# Reading a Mixed-Charge Surface: A Binder Design Walkthrough

How does a small protein hold a surface that is greasy in one spot and charged in the next? The target is a putative gamma-glutamylcyclotransferase from Mesangiospermae, perhaps a single domain of it. The site offers aromatic and aliphatic side chains, with acidic groups around them and a few arginines close by. A binder has to fill the nonpolar patches while setting the right charge against each charged neighbor. Its partner here is a 63-residue minibinder. Everything below, structures and outcomes alike, is computed rather than measured in a laboratory.

Target sequence: MSGEGVSVTGVAAAAAASTLPLRNVFVYGSLLADEVVQVVLKRVPPSSPAVLHHHRRFSIKGRVYPAILPVENKKVTGKVLLGITDRELDVLDTFEDVEYERRAVEVSLADTAEKLLADTYVWGDKNDPNLHGDWDFEEWKRLHMKDFLAMTMGFMEELEQPESKTRVATYESYFQQG

Starting binder sequence: MEKEKLKKALLKKLKENGIDVGKFESLRRLRWYIMKKFPRFYELFKKYGFTKDDLDEVIDLLR

Here is the predicted structure of the unmutated complex.
């Protein structure tokens, strides 16, 4: 039996009964790469080009990934990942770790200007002196993506295993890729 | 010899940046933070066969 066994009214009622609609997540750094999204979420969700207004994207001294902070009359181009589950959002929180805070924002779809509620990851230290300049995704892909993916794969693999025991297998995979 | 020099360099860097082991929920979270914060060391880790045990030894010296 397909979704045809559930009427249009039944589908709407089931969605309301869930009370937790799927989420949208605006991304502007390494998660612009589908390869990174695949490693982190184990799938590549539908996405659309989008603009986040009243924010600015920065490079971070000594890091390869960017940050954003609220800044009046600036904008960040990126994309919105659609249909993110709560479990996937927990994974993203873990991936972004302690340096970012998740915030609810409104984005504009680049092609239609339609506005959409989403979550995004804002830098946690608004006065960080290491934030500077701008950040270029194509440059990041050329220079940093390969190592960033390898590092991310090791971390995600480690998350799938217990912290305390049998570290040798995860450990060797995490560092011994040469 | 090269690994020991790298361990000393990493330890110095972690101390200079005030890394507090006790503020992290787990070693895997701290390792992820270190790897992201100091990407140049990750490149050296791969080059010299630096292992998770090697990194954990450096972290232990912070305690």
């Amino acid at each position: 039996m397909s979704g045809e066994g559930v009427s249009v009214t039944g589908v709407a009622a089931a969605a309301a009964a869930s009370t937790l609609p799927l989420r949208n997540v605006f991304v502007y750094g390494s998660l612009l790469a589908d390869e990174v999204v695949q490693v982190v979420l184990k799938r590549v969700p539908p996405s659309s080009p989008a603009v986040l207004h009243h924010h600015r994207r920065f490079s971070i001294k000594g890091r390869v990934y960017p940050a954003i902070l609220p800044v009046e009359n600036k904008k960040v181009t990126g994309k919105v990942l659609l249909g993110i589950t709560d479990r996937e959002l927990d994974v993203l929180d873990t991936f972004e770790d302690v340096e970012y805070e998740r915030r609810a924002v409104e984005v504009s779809l680049a092609d239609t200007a339609e506005k959409l509620l989403a979550d995004t990851y804002v830098w946690g230290d608004k006065n960080d002196p290491n934030l500077h300049g701008d950040w270029d995704f194509e440059e990041w892909k050329r220079l940093h993506m390969k190592d960033f993916l390898a590092m991310t794969m090791g971390f995600m693999e480690e998350l799938e295993q217990p912290e305390s025991k049998t570290r040798v297998a995860t450990y060797e995979s995490y560092f011994q890729q040469g | 010899m090269e690994k020991e020099k790298l361990k000393k360099a990493l330890l110095k860097k972690l101390k200079e940046n005030g890394i507090d082991v006790g503020k992290f929920e787990s070693l895997r979270r701290l390792r992820w933070y270190i790897m992201k914060k100091f990407p140049r060391f990750y490149e050296l880790f791969k080059k010299y066969g630096f292992t998770k045990d090697d990194l954990d030894e450096v972290i232990d010296l912070l305690r």

In the starting model, the binder's helix 2 does most of the work. Trp32 sits among the target's Phe95, Met151, Thr152 and Phe155, Arg28 pairs with Glu163, and Arg29 and Lys36 both pair with Asp97. Helix 3 adds Pro39 and Tyr42. Each design below changes the working design, meaning the best one so far.

## 1. L27I

Leu27 opens the binder's helix 2, where its backbone hydrogen bonds to the target's Glu163. What happens if the side chain becomes isoleucine, equally nonpolar but branched closer to the backbone?

Result: no real change is predicted, and the working design stays as it was. The modelled Ile27 loses lasting contact with the target, yet the score hardly moves. Perhaps the swap matters little because the two side chains are so alike in size and polarity.

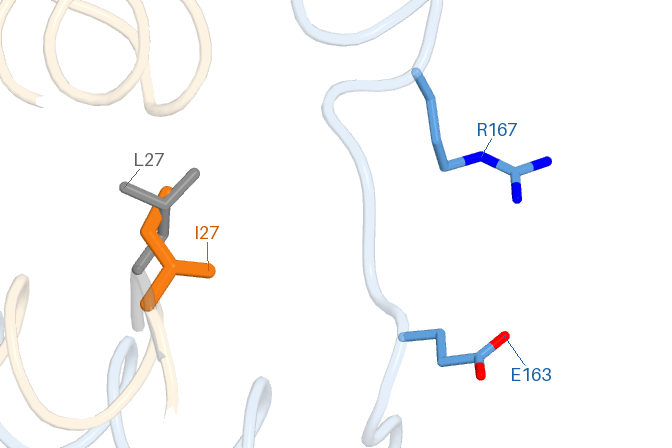
Close-up of L27I near the target's Glu163 and Arg167, with the old side chain gray, the new one orange and the target's residues blue. These views use one predicted model apiece and draw its polar contacts as dashes; only those that persist from model to model count as bonds in the text.

## 2. P39R

Pro39, at the binder's helix 3, rests against the target's Gly62 and Val64. Can a long, positively charged arginine take over from this compact, nonpolar residue?

Result: the mutation is predicted to weaken binding, so Pro39 stays. The model gives no reliable placement for Arg39. A likely reason is that a bulky charged chain suits the small, nonpolar surface of Gly62 and Val64 less well than proline does.

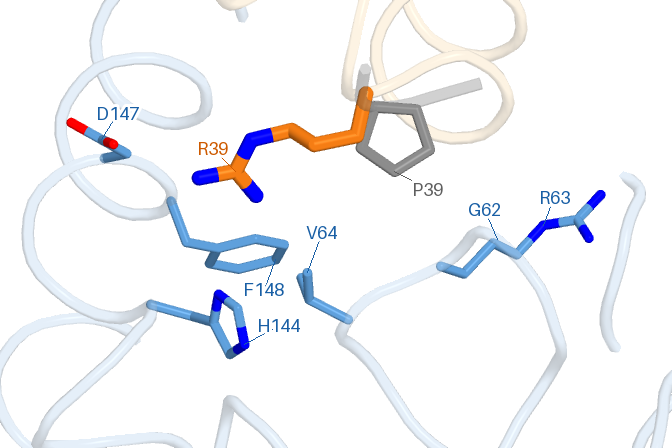
Close-up of P39R, with the target's Gly62, Arg63, Val64, His144, Asp147 and Phe148.

## 3. E2N + K52N

Two mutations arrive together. Glu2 lies in a loop and has no lasting contact with the target. Lys52, on helix 4, only grazes the target's Glu158. What does an asparagine at each position do?

Result: the pair scores above the working design and becomes the new one. Asn52 now hydrogen bonds to Glu158, while Asn2 still touches nothing. The binder also shifts in the model, giving up Arg31's salt bridge with Glu158 and the contacts of Pro39 with Val64 and Tyr42 with Asp147. The new hydrogen bond may help, but the two mutations were never tried apart, so the gain belongs to the pair.

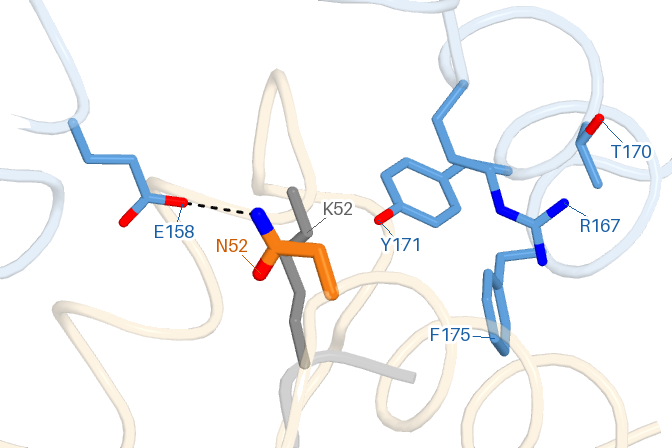
Close-up of K52N, with the target's Glu158, Arg167, Thr170, Tyr171 and Phe175.

## 4. E25K

Glu25 sits in the loop before helix 2 and makes only slight contact with the target's Val168. Does reversing its charge to lysine matter?

Result: the design scores level with the working design, which is kept. Lys25 finds no lasting partner. Elsewhere, Arg31 regains its salt bridge with Glu158, Pro39 meets Val64 again, and the binder's Lys46 pairs with Asp147. These extra contacts bring no predicted gain, a reminder that a longer contact list is not always a better interface.

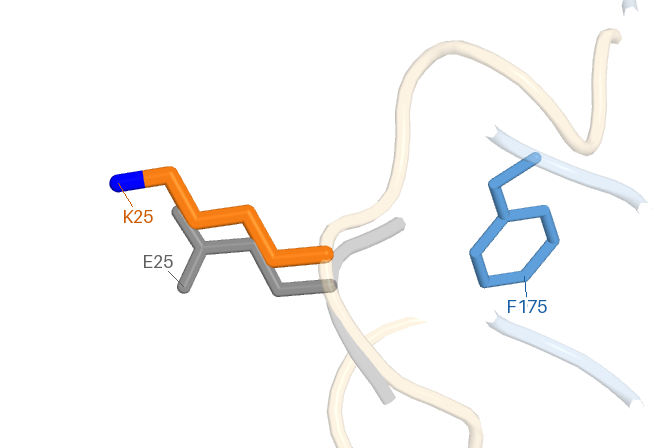
Close-up of E25K, with the target's Phe175.

## 5. M35W + Y42V

Met35 on helix 2 and Tyr42 on helix 3 both lie against the target's Met151. Suppose the first becomes a large tryptophan and the second a small valine: can bulk on one side make up for its loss on the other?

Result: a large predicted loss, and both mutations are dropped. Neither new side chain is placed reliably. The exchange may fill the space around Met151 poorly, but this design alone cannot say which mutation does the harm.

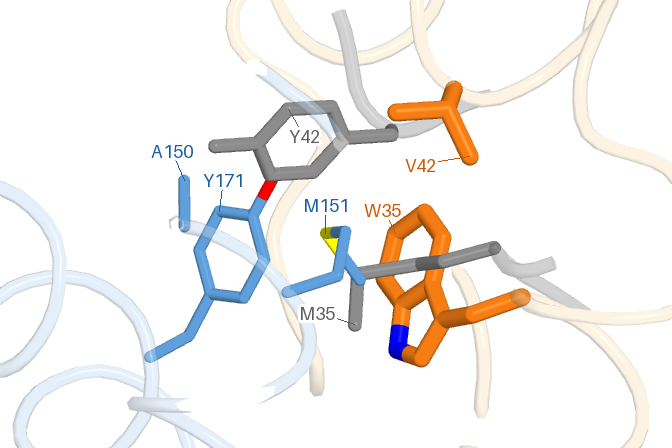
Close-up of M35W and Y42V, with the target's Ala150, Met151 and Tyr171.

## 6. K23S

Lys23, in the loop ahead of helix 2, makes only light contact with the target's Val98. Is it free to become a short, neutral serine?

Result: the design falls far below the working design, and Lys23 remains. The model has no dependable position for Ser23. So slight a contact does not explain so large a drop, and the cause stays open.

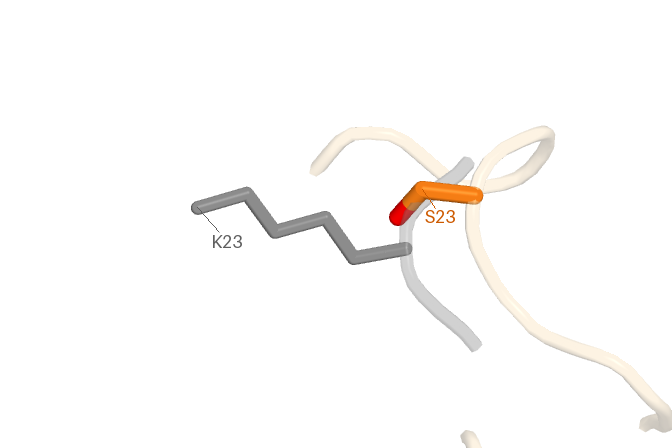
Close-up of K23S, where no target residue is close enough to be drawn.

## 7. F24I + L27I

Phe24, in the same loop, lies against the target's Val98. Leu27 now rests on the target's Arg167. What if both become isoleucine, keeping the surface nonpolar but removing the aromatic ring?

Result: binding is predicted to weaken greatly, and neither mutation is carried forward. The model cannot settle either new side chain. L27I alone was neutral in the starting design, so suspicion falls on the lost ring of Phe24, though L27I was not retested alone in this working design.

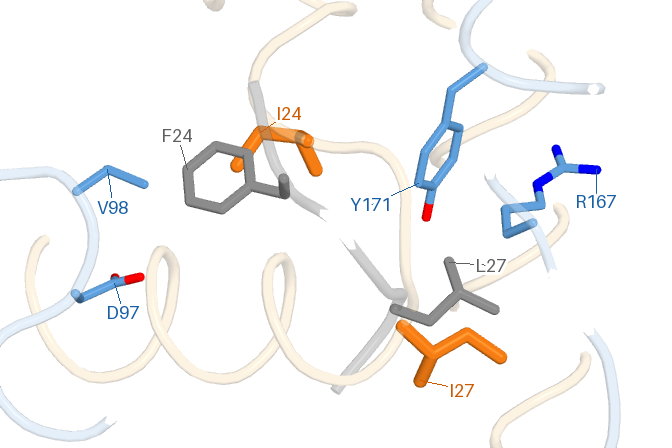
F24I and L27I laid onto the earlier design's pose, with the target's Asp97, Val98, Arg167 and Tyr171.

## 8. F24Y + E25K

Here the ring at position 24 stays but gains a hydroxyl group, next to the target's Val98. Glu25, which makes slight contact with Val168, becomes lysine again. Is an aromatic ring enough?

Result: another large predicted loss, and the working design stands. Neither new residue has a trustworthy position. E25K alone made no real difference in this same working design, which points to F24Y. The added polar group may sit badly beside nonpolar Val98.

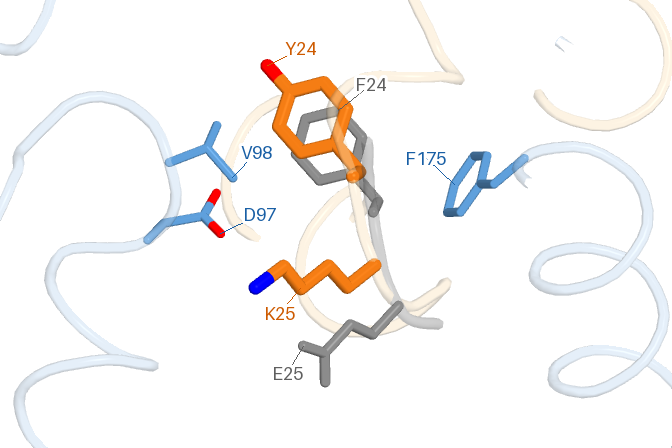
Close-up of F24Y and E25K, with the target's Asp97, Val98 and Phe175.

## 9. I59V

Ile59, on helix 4, just reaches the target's Arg167. Does trimming it to valine, one carbon smaller, change anything?

Result: the two designs are nearly tied, and Ile59 is retained. Val59 no longer makes lasting contact with the target. The original touch was slight, so losing it probably costs little.

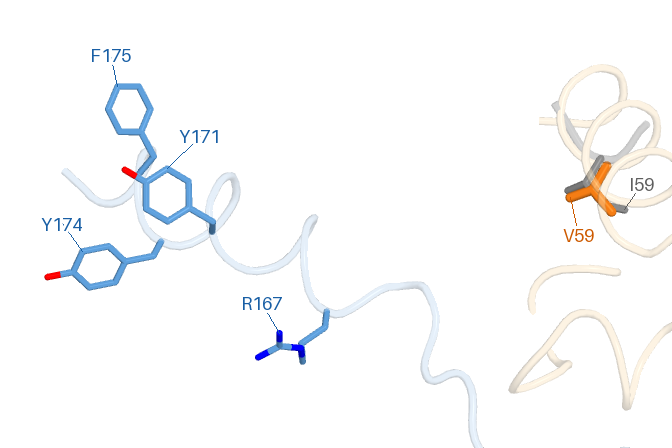
Close-up of I59V, with the target's Arg167, Tyr171, Tyr174 and Phe175.

## 10. K37R

Lys37, on helix 2, lies against the target's Arg63, positive beside positive. What does replacing it with arginine do, when the charge stays the same?

Result: the mutation is predicted to strengthen binding, and Arg37 joins the working design. It touches Arg63 just as Lys37 did, like charges still close. What differs is next door, where the binder's Lys36 gains a salt bridge with the target's Glu99. That may account for some of the gain, since Arg37's own contacts do not.

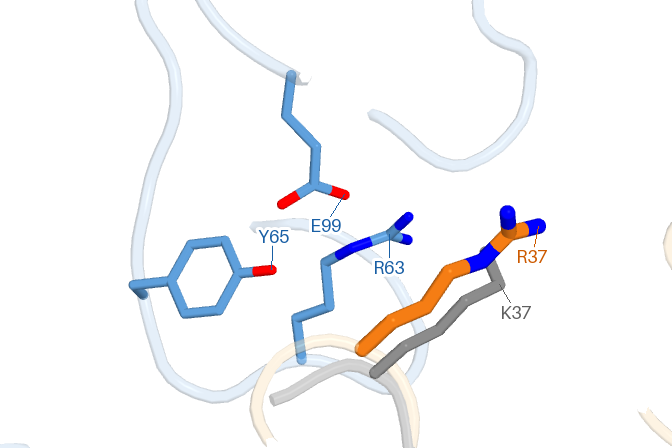
Close-up of K37R, with the target's Arg63, Tyr65 and Glu99.

## 11. Y42D

In the working design, Tyr42 lies against the target's Met151, and its side chain hydrogen bonds to that residue's backbone. Can a small, negatively charged aspartate serve here instead?

Result: a severe predicted loss, so Tyr42 stays. Asp42 still touches Met151, but Lys36 loses its salt bridge with Asp97 and Asn52 its hydrogen bond to Glu158. Arg28 gains a hydrogen bond to the backbone of Pro162, which does not rescue the design. The likely problem is a lost aromatic ring, replaced by a negative charge in the neighborhood of the target's Asp147.

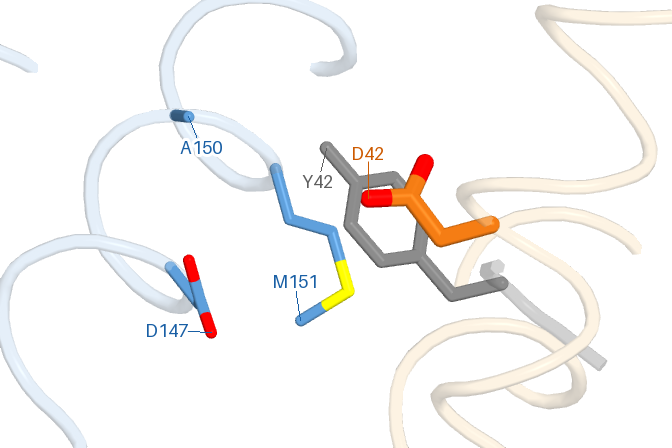
Close-up of Y42D, with the target's Asp147, Ala150 and Met151.

## 12. M35A

Met35 meets the target's Met151 from helix 2. How much of that long, nonpolar side chain is needed, if alanine keeps only a stub?

Result: the design scores far below the working design, and Met35 is kept. Ala35 still touches Met151, but Tyr42 loses its hydrogen bond to the Met151 backbone. Alanine probably leaves too little side chain to fill the space.

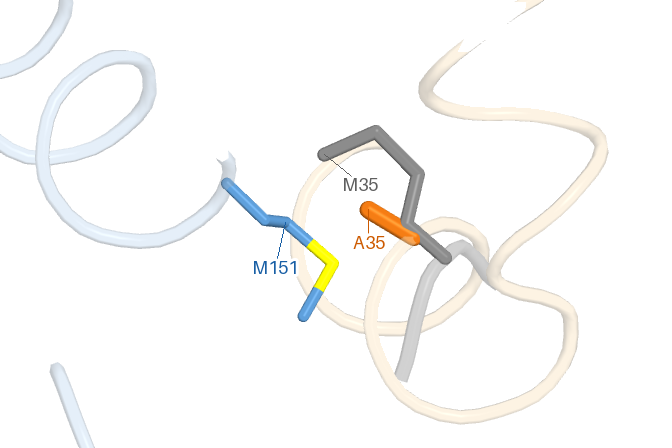
Close-up of M35A, with the target's Met151.

## 13. E25K

The charge reversal at loop position 25 returns, now in a working design that contains Arg37. Glu25 has no lasting contact here. Does the new setting change the answer?

Result: again there is no clear difference, and Glu25 stays. Lys25 only skims the target's Phe175. Arg31 pairs with Glu158, Pro39 meets Val64 and Tyr42 meets Asp147, while Tyr42's hydrogen bond to Met151 disappears. Position 25 seems too loosely engaged for its charge to count.

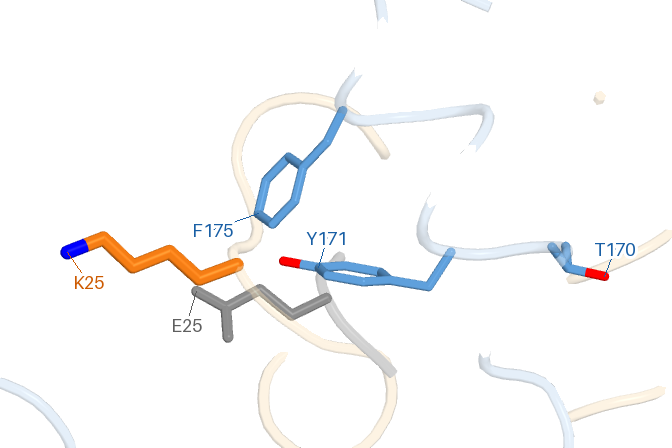
Close-up of E25K, with the target's Thr170, Tyr171 and Phe175.

## 14. Y33H

Tyr33, on helix 2, lies against the target's Val98 and Glu99, with Asp97 nearby. What changes when its ring becomes the smaller, more polar ring of histidine?

Result: a predicted gain, and His33 enters the working design. It hydrogen bonds to Asp97 and lies against both Asp97 and Glu99. Lys36 also gains a hydrogen bond to the target's Tyr65. A plausible reason is that histidine, polar and able to carry positive charge, suits this acidic stretch.

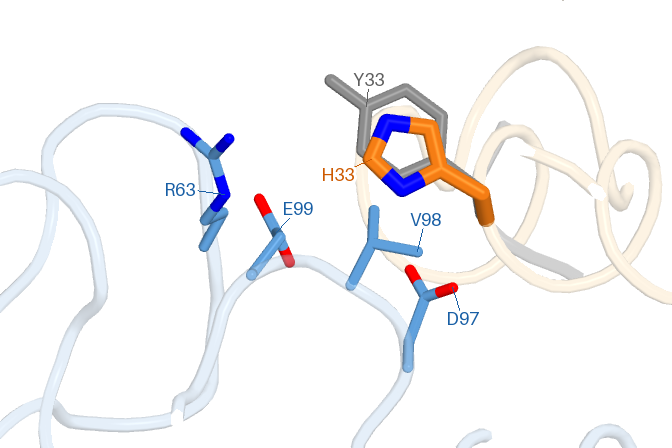
Close-up of Y33H, with the target's Arg63, Asp97, Val98 and Glu99.

## 15. M35Q

Met35 still lies against the target's Met151. Glutamine is about as long but polar. Which matters more here, length or greasiness?

Result: the score is essentially unchanged, and Met35 is retained. Gln35 keeps the contact with Met151. At the edge, the binder's Asp56 pairs with the target's Lys165, while the binder's own Arg63 comes near the target's Arg167, like charge to like. Similar length may be what lets glutamine stand in.

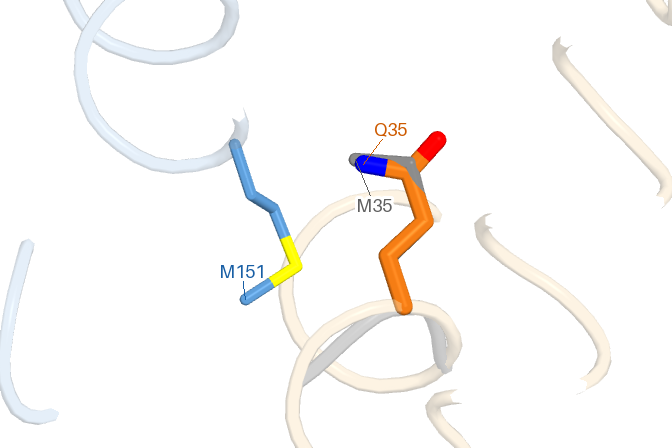
Close-up of M35Q, with the target's Met151.

## 16. K36N

Lys36, on helix 2, forms salt bridges with the target's Asp97 and Glu99 and hydrogen bonds to Tyr65. Can asparagine, shorter and uncharged, hold the same spot?

Result: the mutation is predicted to weaken binding severely, and Lys36 stays. Asn36 has no dependable placement. The simplest explanation is the loss of a positive charge between two acidic residues.

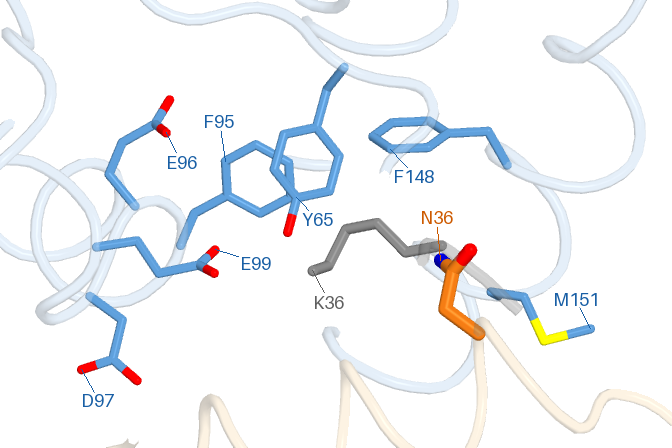
Close-up of K36N, with the target's Tyr65, Phe95, Glu96, Asp97, Glu99, Phe148 and Met151.

## 17. L27E + L30W

Leu27 rests on the target's Arg167, and Leu30, also on helix 2, has no lasting contact. Would a glutamate facing that arginine, together with a bulky tryptophan at position 30, do better?

Result: the pair scores below the working design and is set aside. The binder shifts, and neither Glu27 nor Trp30 makes lasting contact with the target, so the expected pairing with Arg167 never forms. Which mutation is responsible cannot be told.

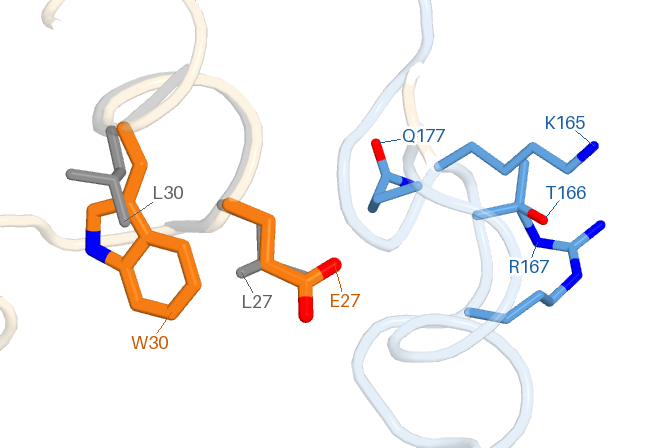
Close-up of L27E and L30W, with the target's Lys165, Thr166, Arg167 and Gln177.

## The best design

The overall best is the design reached with Y33H, which carries E2N + Y33H + K37R + K52N. It is predicted to bind far more strongly than the starting design, though whether it binds at all is unknown.

Final binder sequence: MNKEKLKKALLKKLKENGIDVGKFESLRRLRWHIMKRFPRFYELFKKYGFTNDDLDEVIDLLR

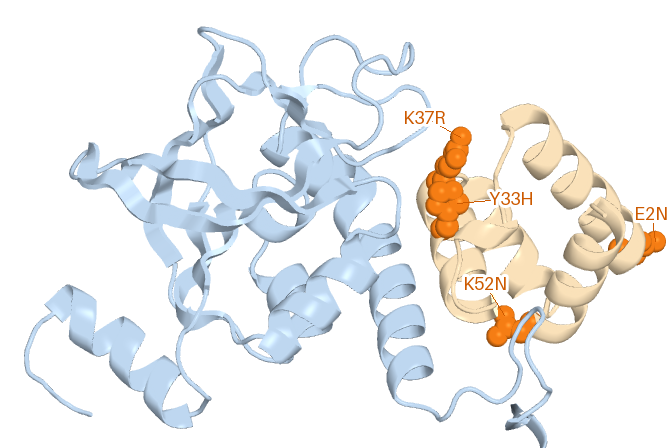
The whole final complex, with the target pale blue, the binder pale orange and the side chains that differ from the start shown as orange spheres.

## What this target wants from a binder

The predictions favor a helix 2 that matches the target's surface patch by patch. Facing Asp97 and Glu99, they favor lysine at 36 and histidine at 33. Arginine is preferred at 37 despite the target's Arg63 nearby, for reasons the contacts only partly show.

Around Met151, they favor a long side chain at 35, where methionine and glutamine score alike and alanine does badly, and tyrosine at 42, where aspartate does badly. Beside Val98, they favor phenylalanine at 24: adding a hydroxyl is costly, and isoleucine fared badly in a pair. Lys23 is also best kept, though its role is unexplained, and Pro39 is preferred to arginine.

Asparagine at 52 gives Glu158 a hydrogen-bonding partner, but its benefit was seen only together with E2N. Positions 25 and 59 tolerate the changes tried. Leu27 accepted isoleucine alone, while its paired changes did poorly. Trp32, Arg28 and Arg29 make many of the modelled contacts but were never varied, so their importance is inferred, not tested.

The things to avoid, on these predictions, are removing positive charge near Asp97 and Glu99, shrinking the side chains around Met151, and putting polar groups against Val98.